# Mutating a nanobody against methylmalonyl-CoA epimerase

The target is methylmalonyl-CoA epimerase from Alphaproteobacteria.

Target sequence: MGIDVKEIIKTDKIDHIGIVVPNIEKALEHYKNVFNKIGSKPIISETQNVKISFIKFSNITLELIEPISEKSPISNFLKKNPLGGMHHIGLEVDDLNNTYSDAKNNDLEPLSKPVKGYHGRDLFFLHPKKMMNTLFEILSKN

Starting nanobody, numbered sequentially: QVQLQESGGGLVQAGGSLRLSCAASGSISSFIGAGWYRQAPGKQREFVAISVAGHILYAGSVKGRFTISRDNAKNTVYLQMNSLEPEDTAVYYCNVIDRSGSYWGQGTQVTVSA

Co-folded model of the target and the binder:
Amino acid sequence: MGIDVKEIIKTDKIDHIGIVVPNIEKALEHYKNVFNKIGSKPIISETQNVKISFIKFSNITLELIEPISEKSPISNFLKKNPLGGMHHIGLEVDDLNNTYSDAKNNDLEPLSKPVKGYHGRDLFFLHPKKMMNTLFEILSKN
Amino acid sequence: QVQLQESGGGLVQAGGSLRLSCAASGSISSFIGAGWYRQAPGKQREFVAISVAGHILYAGSVKGRFTISRDNAKNTVYLQMNSLEPEDTAVYYCNVIDRSGSYWGQGTQVTVSA
Repeated sequence: MGIDVKEIIKTDKIDHIGIVVPNIEKALEHYKNVFNKIGSKPIISETQNVKISFIKFSNITLELIEPISEKSPISNFLKKNPLGGMHHIGLEVDDLNNTYSDAKNNDLEPLSKPVKGYHGRDLFFLHPKKMMNTLFEILSKN
Repeated sequence: QVQLQESGGGLVQAGGSLRLSCAASGSISSFIGAGWYRQAPGKQREFVAISVAGHILYAGSVKGRFTISRDNAKNTVYLQMNSLEPEDTAVYYCNVIDRSGSYWGQGTQVTVSA
């Protein structure tokens, strides 16, 4: 007896991998030396309490994130991981609102409704308990 | 197990401000983020604000007026609500997201009079 199972979330693209770092300038210099890749000029978001930079590869982007205060959402990650580490995976989808509805209806526990992030793309996160202890950010094309 | 205690709700005139607090106690094993939701009478619970993964995100109806913040040392999440409108009247719920689960407070009533 079989039940046809369709994908709950249709995605063909990892958009980015979020990496938390204790010092973004040192991380950028290190990755330049290791990979010969130059990251974007760090952007300071006072409202998000983070410093962010991007290192682009041909297929995905590394998003480097440094918390700039204890008010940052990711500062607890550094307390448990003082050297930094991989934090989340961003997945691109074609229809974010339908994806949200499908995720919610299939008990994947979206952490919010789709909302516009600081880069102008709509997004939501899935609770890592539903995703093998992995934090996924689901975001629109733009 | 995480237990949440909200406070700071009450009655306020339109244009006023309130600061909600959400104190977390118990076993917070691996904090992911925190958020605020609200439910007005006869409506579904709606998203207000969330802080997760380097993002601080707001519902469009509160952006620019509300600010979510945290005090890690006190395990407390805040919602600063400015320029309150009667449409903000609701029970406000704190949500703490930990790798062990998603935890909710009991709610605190906010009433904004015209």

Every structure here, like every gain, loss or tie in binding, is a computational estimate rather than a measurement.

## CDR2 and the neighbouring loops

Step 1 puts glutamine in place of the nanobody's His55 and phenylalanine in place of Tyr58, both in CDR2. The pair is predicted to boost binding. His55 lay against the target's Tyr118 and Phe125, whereas glutamine's amide hydrogen-bonds to Glu137. Position 58 only grazes the target's Val115 either way, so the new bond is the likelier cause, though neither mutation is tested alone. This design becomes the parent, the best so far and the base for further mutations.

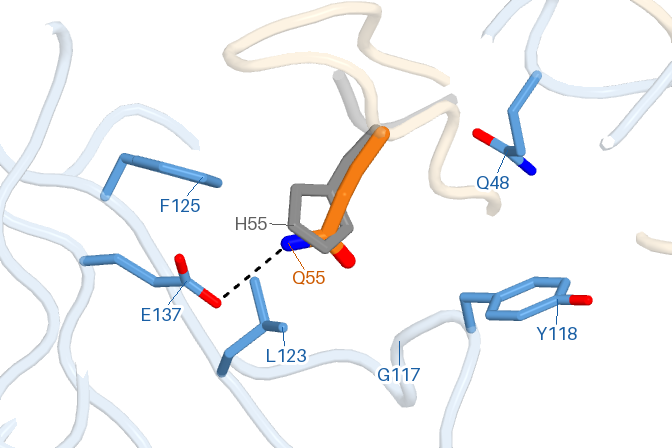
Glutamine in place of His55 near the target's Tyr118, Phe125 and Glu137, with the old side chain gray, the new orange and the target blue. Here and below, any dashes link polar atoms that lie close in one sampled model; the text counts only contacts that most of the models share.

Step 2 tries alanine in place of Ile32 in CDR1 and tryptophan in place of Val52 in CDR2. The variant comes out far behind in the prediction, and the parent stays. Ile32 touched the target's Pro128 and Leu135, and Val52 its Phe125. The variant has no reliable placement, but shrinking one hydrophobic contact while crowding another could explain the loss.

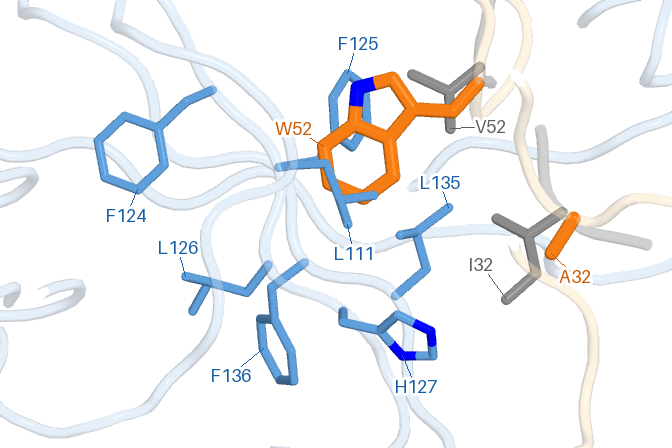
Tryptophan in place of Val52 and alanine in place of Ile32, overlaid on the earlier pose near the target's Phe125 and Leu135.

Step 3 combines asparagine in place of Gly33, isoleucine in place of Leu57 and alanine in place of Gly101, one in each CDR. The modelled interaction gets much weaker, so none is kept. Leu57 rested on the target's Val115, while the glycines skimmed Pro73 and the His127 region, respectively. With the new pose uncertain, no culprit can be identified.

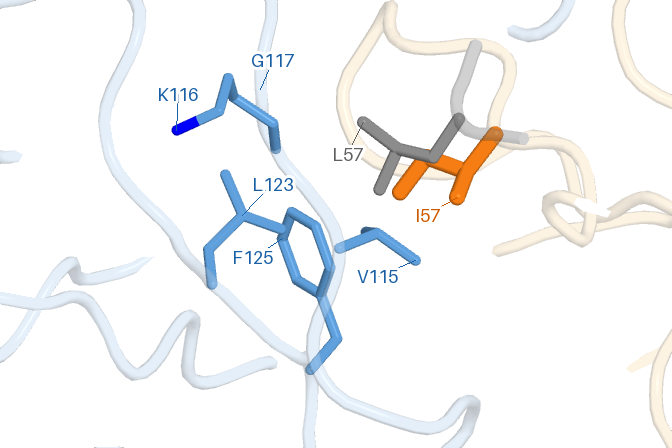
Isoleucine in place of Leu57, with the target's Val115, Leu123 and Phe125.

Step 4 brings tyrosine in place of Gln55, methionine in place of Leu57 and, in CDR3, isoleucine in place of Arg99. These are predicted to diminish binding and are dropped. No dependable pose emerges, but the mutations remove side chains that hydrogen-bonded to the target's Glu137 and Asn133.

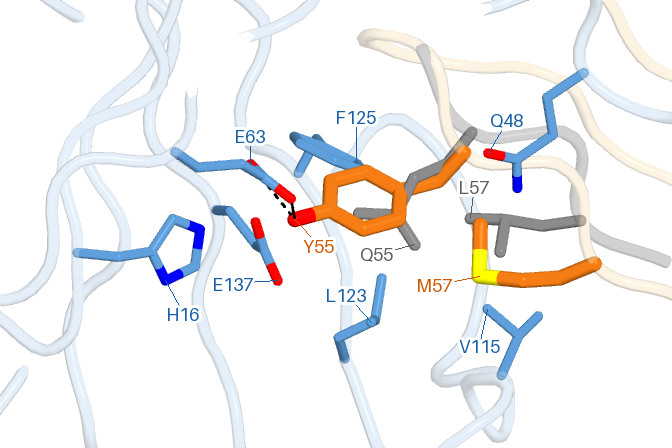
Tyrosine in place of Gln55 and methionine in place of Leu57, near the target's Val115, Phe125 and Glu137.

In step 5, glutamine in place of Ala53 accompanies tyrosine in place of Leu57. The result falls behind the parent in the prediction. Glutamine trades the target's His88 and Phe125 for Leu135 and hydrogen bonds to His87, while tyrosine extends beyond Val115 to Gly117, Leu123 and Phe125. However, the nanobody's Gln55 loses its bond and CDR1 loses contacts, suggesting that the bulkier residues displace their neighbours.

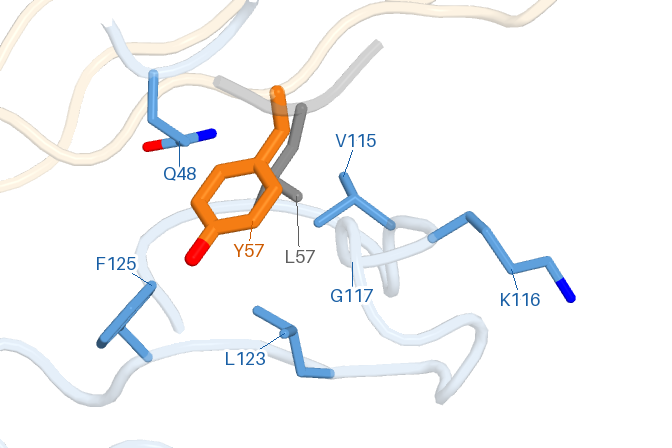
Tyrosine in place of Leu57, beside the target's Val115, Gly117, Leu123 and Phe125.

Step 6 introduces tryptophan in place of Gly33, proline in place of Val52 and phenylalanine in place of Arg99. Predicted binding drops sharply, leaving the parent unchanged. The variant cannot be placed with confidence. Tryptophan may not fit beside the target's Pro73, proline may distort the backbone near Phe125, and phenylalanine cannot reproduce arginine's side-chain hydrogen bonding.

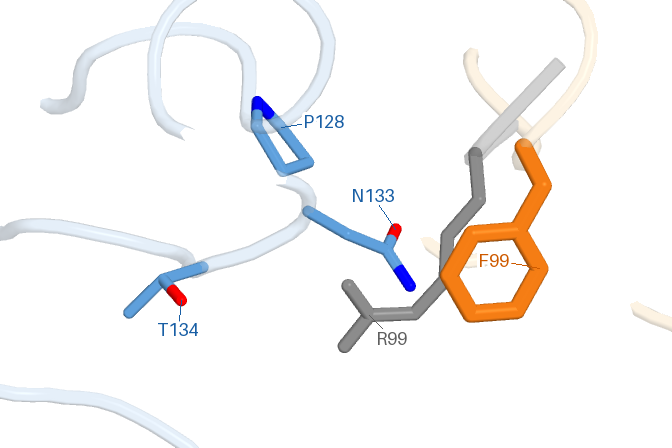
Phenylalanine in place of Arg99, overlaid on the earlier pose by the target's Pro128 and Asn133.

Step 7 pairs histidine in place of Gly33 with isoleucine in place of Leu57. The modelled interaction gets far weaker, and both are discarded. Again the pose is unresolved. Every replacement of Gly33 has fared this way, hinting at little room there, although other mutations always came along.

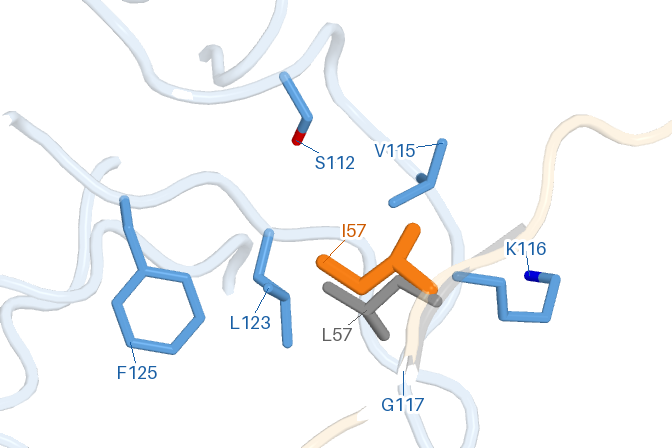
Isoleucine in place of Leu57, overlaid on the earlier pose near the target's Val115 and Leu123.

## CDR3 and the target loop around Pro128

Step 8 uses methionine in place of Ile56, tyrosine in place of Arg99 and serine in place of Gly101. It comes out ahead in the prediction and becomes the parent. Methionine gives up a backbone hydrogen bond to the target's Gln48 but touches both Gln48 and Thr47. Tyrosine exchanges arginine's bonds to Asn133 for contact with Pro128 and Asn133, plus a main-chain bond with Lys129. The backbone of Ser101 bonds to His127. Aromatic rings often sit well against proline, but the credit belongs to the trio.

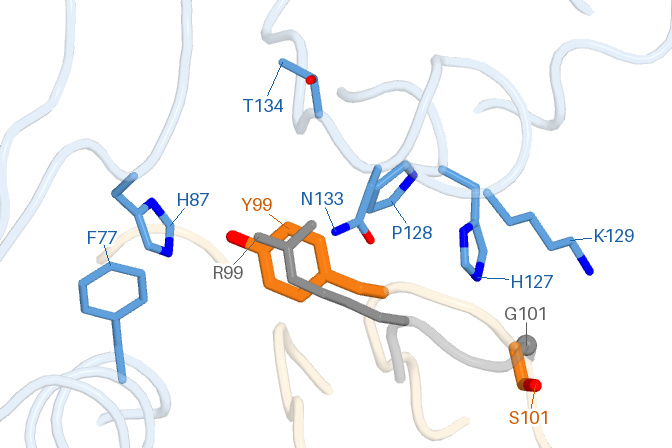
Tyrosine in place of Arg99 and serine in place of Gly101, with the target's His127, Pro128, Lys129 and Asn133.

## Around Pro73 and the target's strands

Step 9 places alanine in place of Ser30 and arginine in place of Ser51. The modelled interaction gets weaker, so the parent stands. Position 30, previously without a steady partner, now brushes the target's Lys80. Arginine keeps serine's contact with Pro73 and adds a bond to the Ser72 backbone. These contacts do not explain the decline.

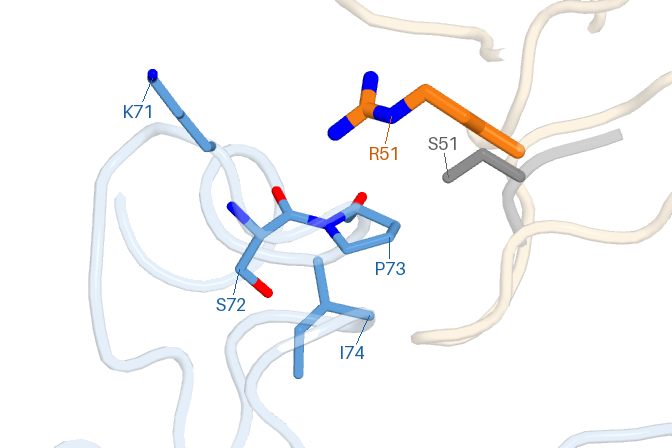
Arginine in place of Ser51, beside the target's Ser72 and Pro73.

Step 10 tests isoleucine in place of Val52 and glutamate in place of Gly54. Together they are predicted to boost binding greatly, giving a new parent. Isoleucine keeps the target's Phe125 and adds Leu135. Where glycine made only glancing contacts, glutamate lies against the target's Ile52, Glu63, Ile65 and Tyr118. Filling this space seems to outweigh possible repulsion from the target's Glu63 and Glu137.

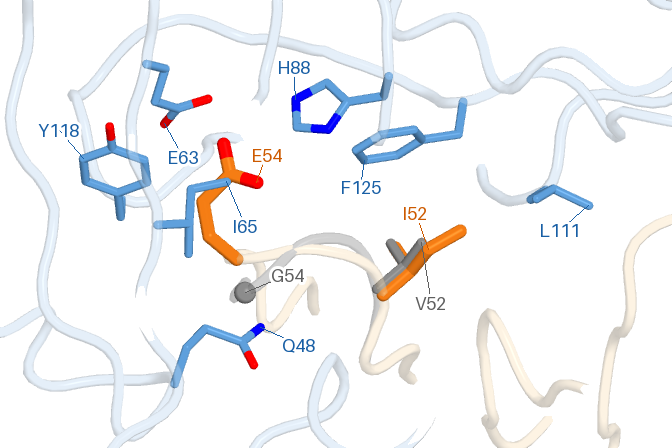
Glutamate in place of Gly54 and isoleucine in place of Val52, near the target's Glu63, Ile65, Tyr118 and Phe125.

Step 11 has tryptophan in place of Phe58 and isoleucine in place of Ala59. Predicted binding is about unchanged, and neither is adopted. The larger ring still only grazes the target's Val115, and isoleucine's new contact with Lys113 brings no evident benefit.

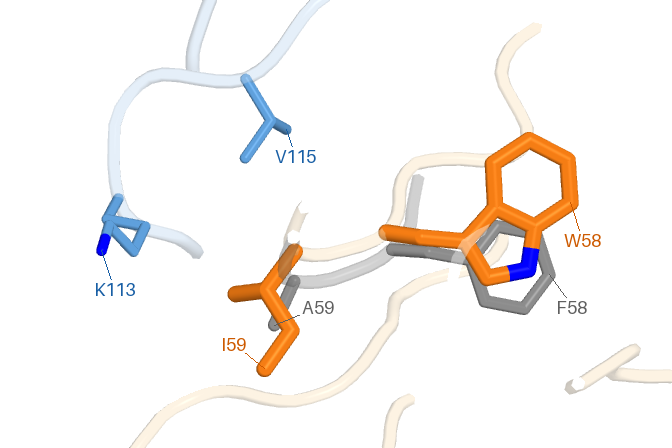
Isoleucine in place of Ala59 and tryptophan in place of Phe58, by the target's Lys113 and Val115.

Step 12 takes histidine in place of Gln55 and leucine in place of Met56. The variant comes out level in the prediction, and the parent is retained. By now Gln55 hydrogen-bonds with the target's Gln48 and Tyr118. Histidine trades those bonds for broader contact, adding Gly117, His119 and Leu123, while leucine keeps Gln48 but loses Thr47. The exchanges appear to balance.

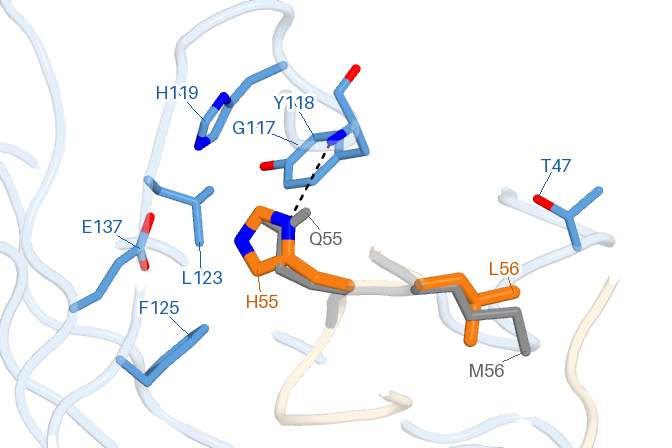
Histidine in place of Gln55 and leucine in place of Met56, with the target's Thr47, Tyr118, His119 and Phe125.

Step 13 sets lysine in place of Glu54 and phenylalanine in place of Leu57. The modelled interaction gets much weaker, and the pair is rejected. Lysine keeps glutamate's contacts and forms a salt bridge with the target's Glu63. Phenylalanine, however, gains Lys116 while losing Leu123 and Phe125. That lost hydrophobic contact may be responsible, but the two effects cannot be separated.

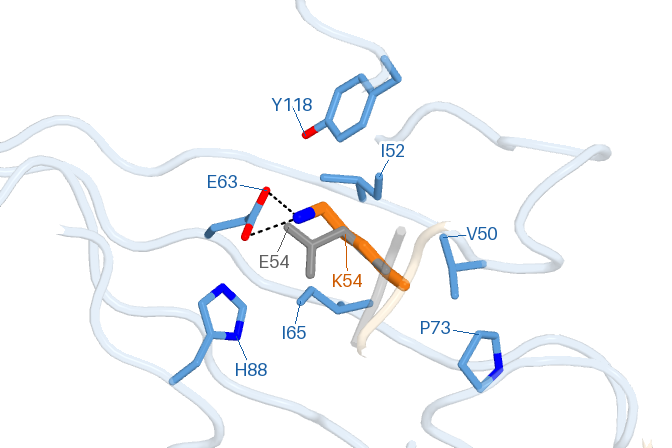
Lysine in place of Glu54, among the target's Val50, Ile52, Glu63, Ile65 and Tyr118.

## The rim of the interface

Step 14 involves valine in place of Phe31 and leucine in place of Tyr99. Predicted binding holds roughly steady, so the parent remains. Position 31 is only lightly engaged with the target's Asn76 before and after. Leucine preserves tyrosine's contacts with Pro128, Asn133 and the Lys129 backbone, suggesting that a ring is optional here.

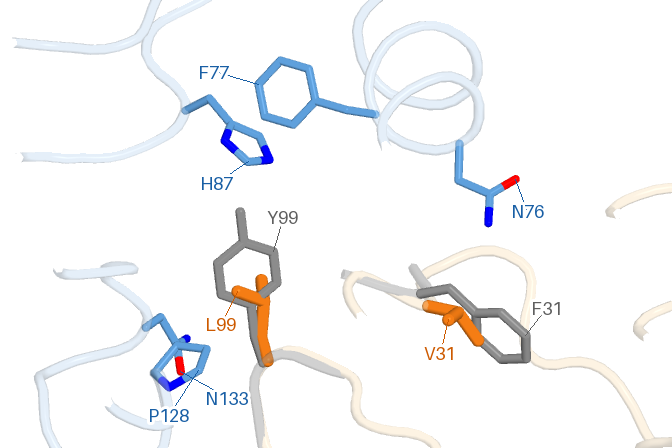
Leucine in place of Tyr99 and valine in place of Phe31, near the target's Asn76, Pro128 and Asn133.

With alanine in place of Phe58 and histidine in place of Ser102, step 15 comes out behind in the prediction and is set aside. Position 58 stays marginal. Histidine keeps serine's bond to the target's Glu109 and leans on Leu111 and His127, but no longer bonds to His127. The nanobody's Leu57 also loses the target's Leu123 and Phe125, which may contribute.

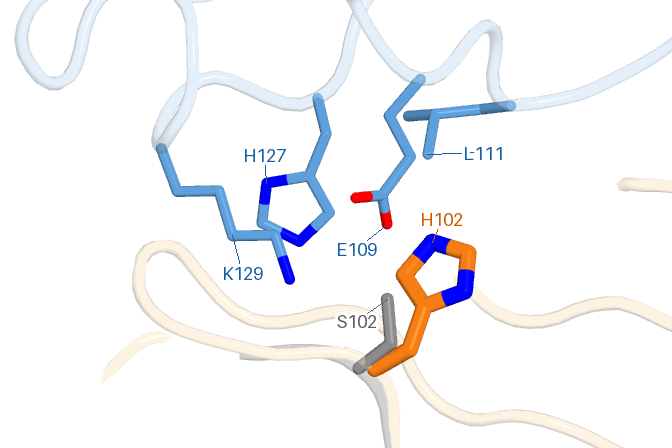
Histidine in place of Ser102, with the target's Glu109, Leu111 and His127.

## CDR2 against Tyr118 and Phe125

Step 16 combines glycine in place of Glu54, histidine in place of Gln55 and leucine in place of Met56. This is predicted to diminish binding severely, and the parent stays. Histidine still meets the target's Tyr118 and Phe125, and leucine its Thr47 and Gln48, but glycine abandons Ile52, Glu63 and Ile65. Because the other two mutations were neutral together in step 12, the loss points to removing the side chain at 54.

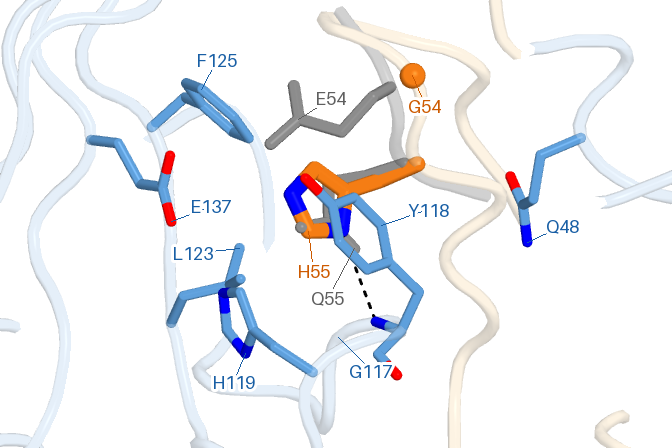
Histidine in place of Gln55 and glycine in place of Glu54, near the target's Gln48, Tyr118 and Phe125.

Step 17 puts valine in place of the nanobody's Ile52 and histidine in place of Asp98. The modelled interaction gets weaker, and neither carries forward. Valine still reaches the target's Phe125 and Leu135, and position 98 remains at the fringe of His127 and Pro128. The contacts offer no clear reason, though valine may fit less snugly.

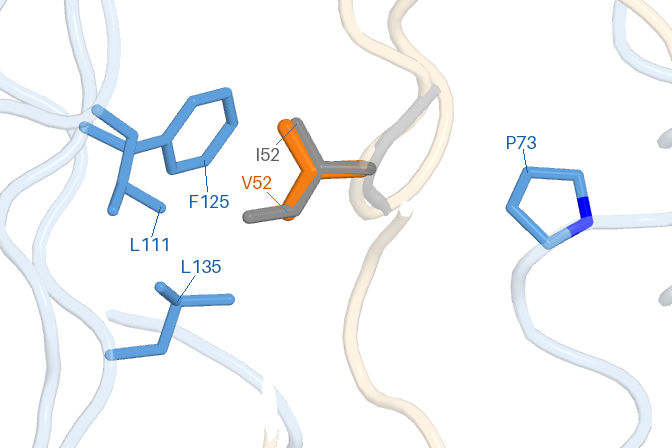
Valine in place of Ile52, beside the target's Leu111, Phe125 and Leu135.

Step 18 tries leucine in place of Ala53 and alanine in place of Ser101. It lands far behind the parent in the prediction. Ala101 keeps the backbone bond to the target's His127. Leucine spreads beyond Phe125 to His87, His88 and Leu135, but the neighbouring Glu54 loses the target's Glu63 and Ile65. As in step 5, bulk at 53 may dislodge better contacts.

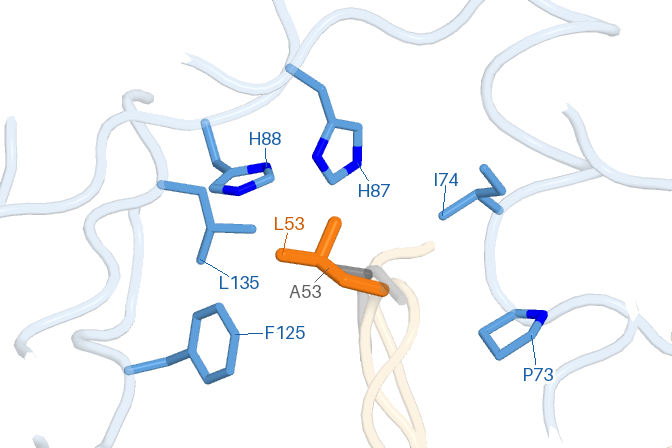
Leucine in place of Ala53, with the target's His87, His88, Phe125 and Leu135.

## What the predictions favor

The best design comes from step 10 and also carries the mutations of steps 1 and 8. It is predicted to bind far better than the start, with a confidently modelled interface.

Its sequence: QVQLQESGGGLVQAGGSLRLSCAASGSISSFIGAGWYRQAPGKQREFVAISIAEQMLFAGSVKGRFTISRDNAKNTVYLQMNSLEPEDTAVYYCNVIDYSSSYWGQGTQVTVSA

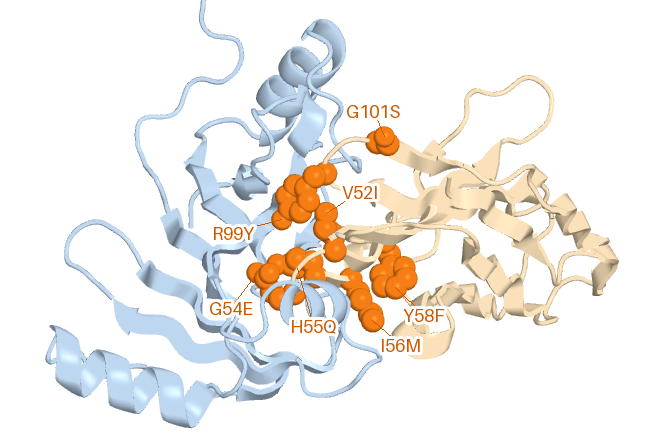
The whole final complex, with the target pale blue, the nanobody pale orange and the changed side chains as orange spheres.

The predictions favor a CDR2 fitted closely around the target's Phe125, with isoleucine at 52, a small alanine at 53 and leucine at 57. The best evidence for a single position is at 54, where glutamate fills space by the target's Ile65 and Tyr118 despite nearby negative charge. Glutamine with methionine, or histidine with leucine, serves at 55 and 56. In CDR3, tyrosine or leucine at 99 covers the target's Pro128, while serines at 101 and 102 hydrogen-bond to His127, the latter also to Glu109.

The predictions disfavor glycine at 54 and, less certainly because the mutations came in groups, enlarging Gly33 or Ala53, replacing Leu57, or putting tryptophan or proline at 52. Extra contacts or a salt bridge bring no assured gain in modelled binding when neighbouring contacts are lost.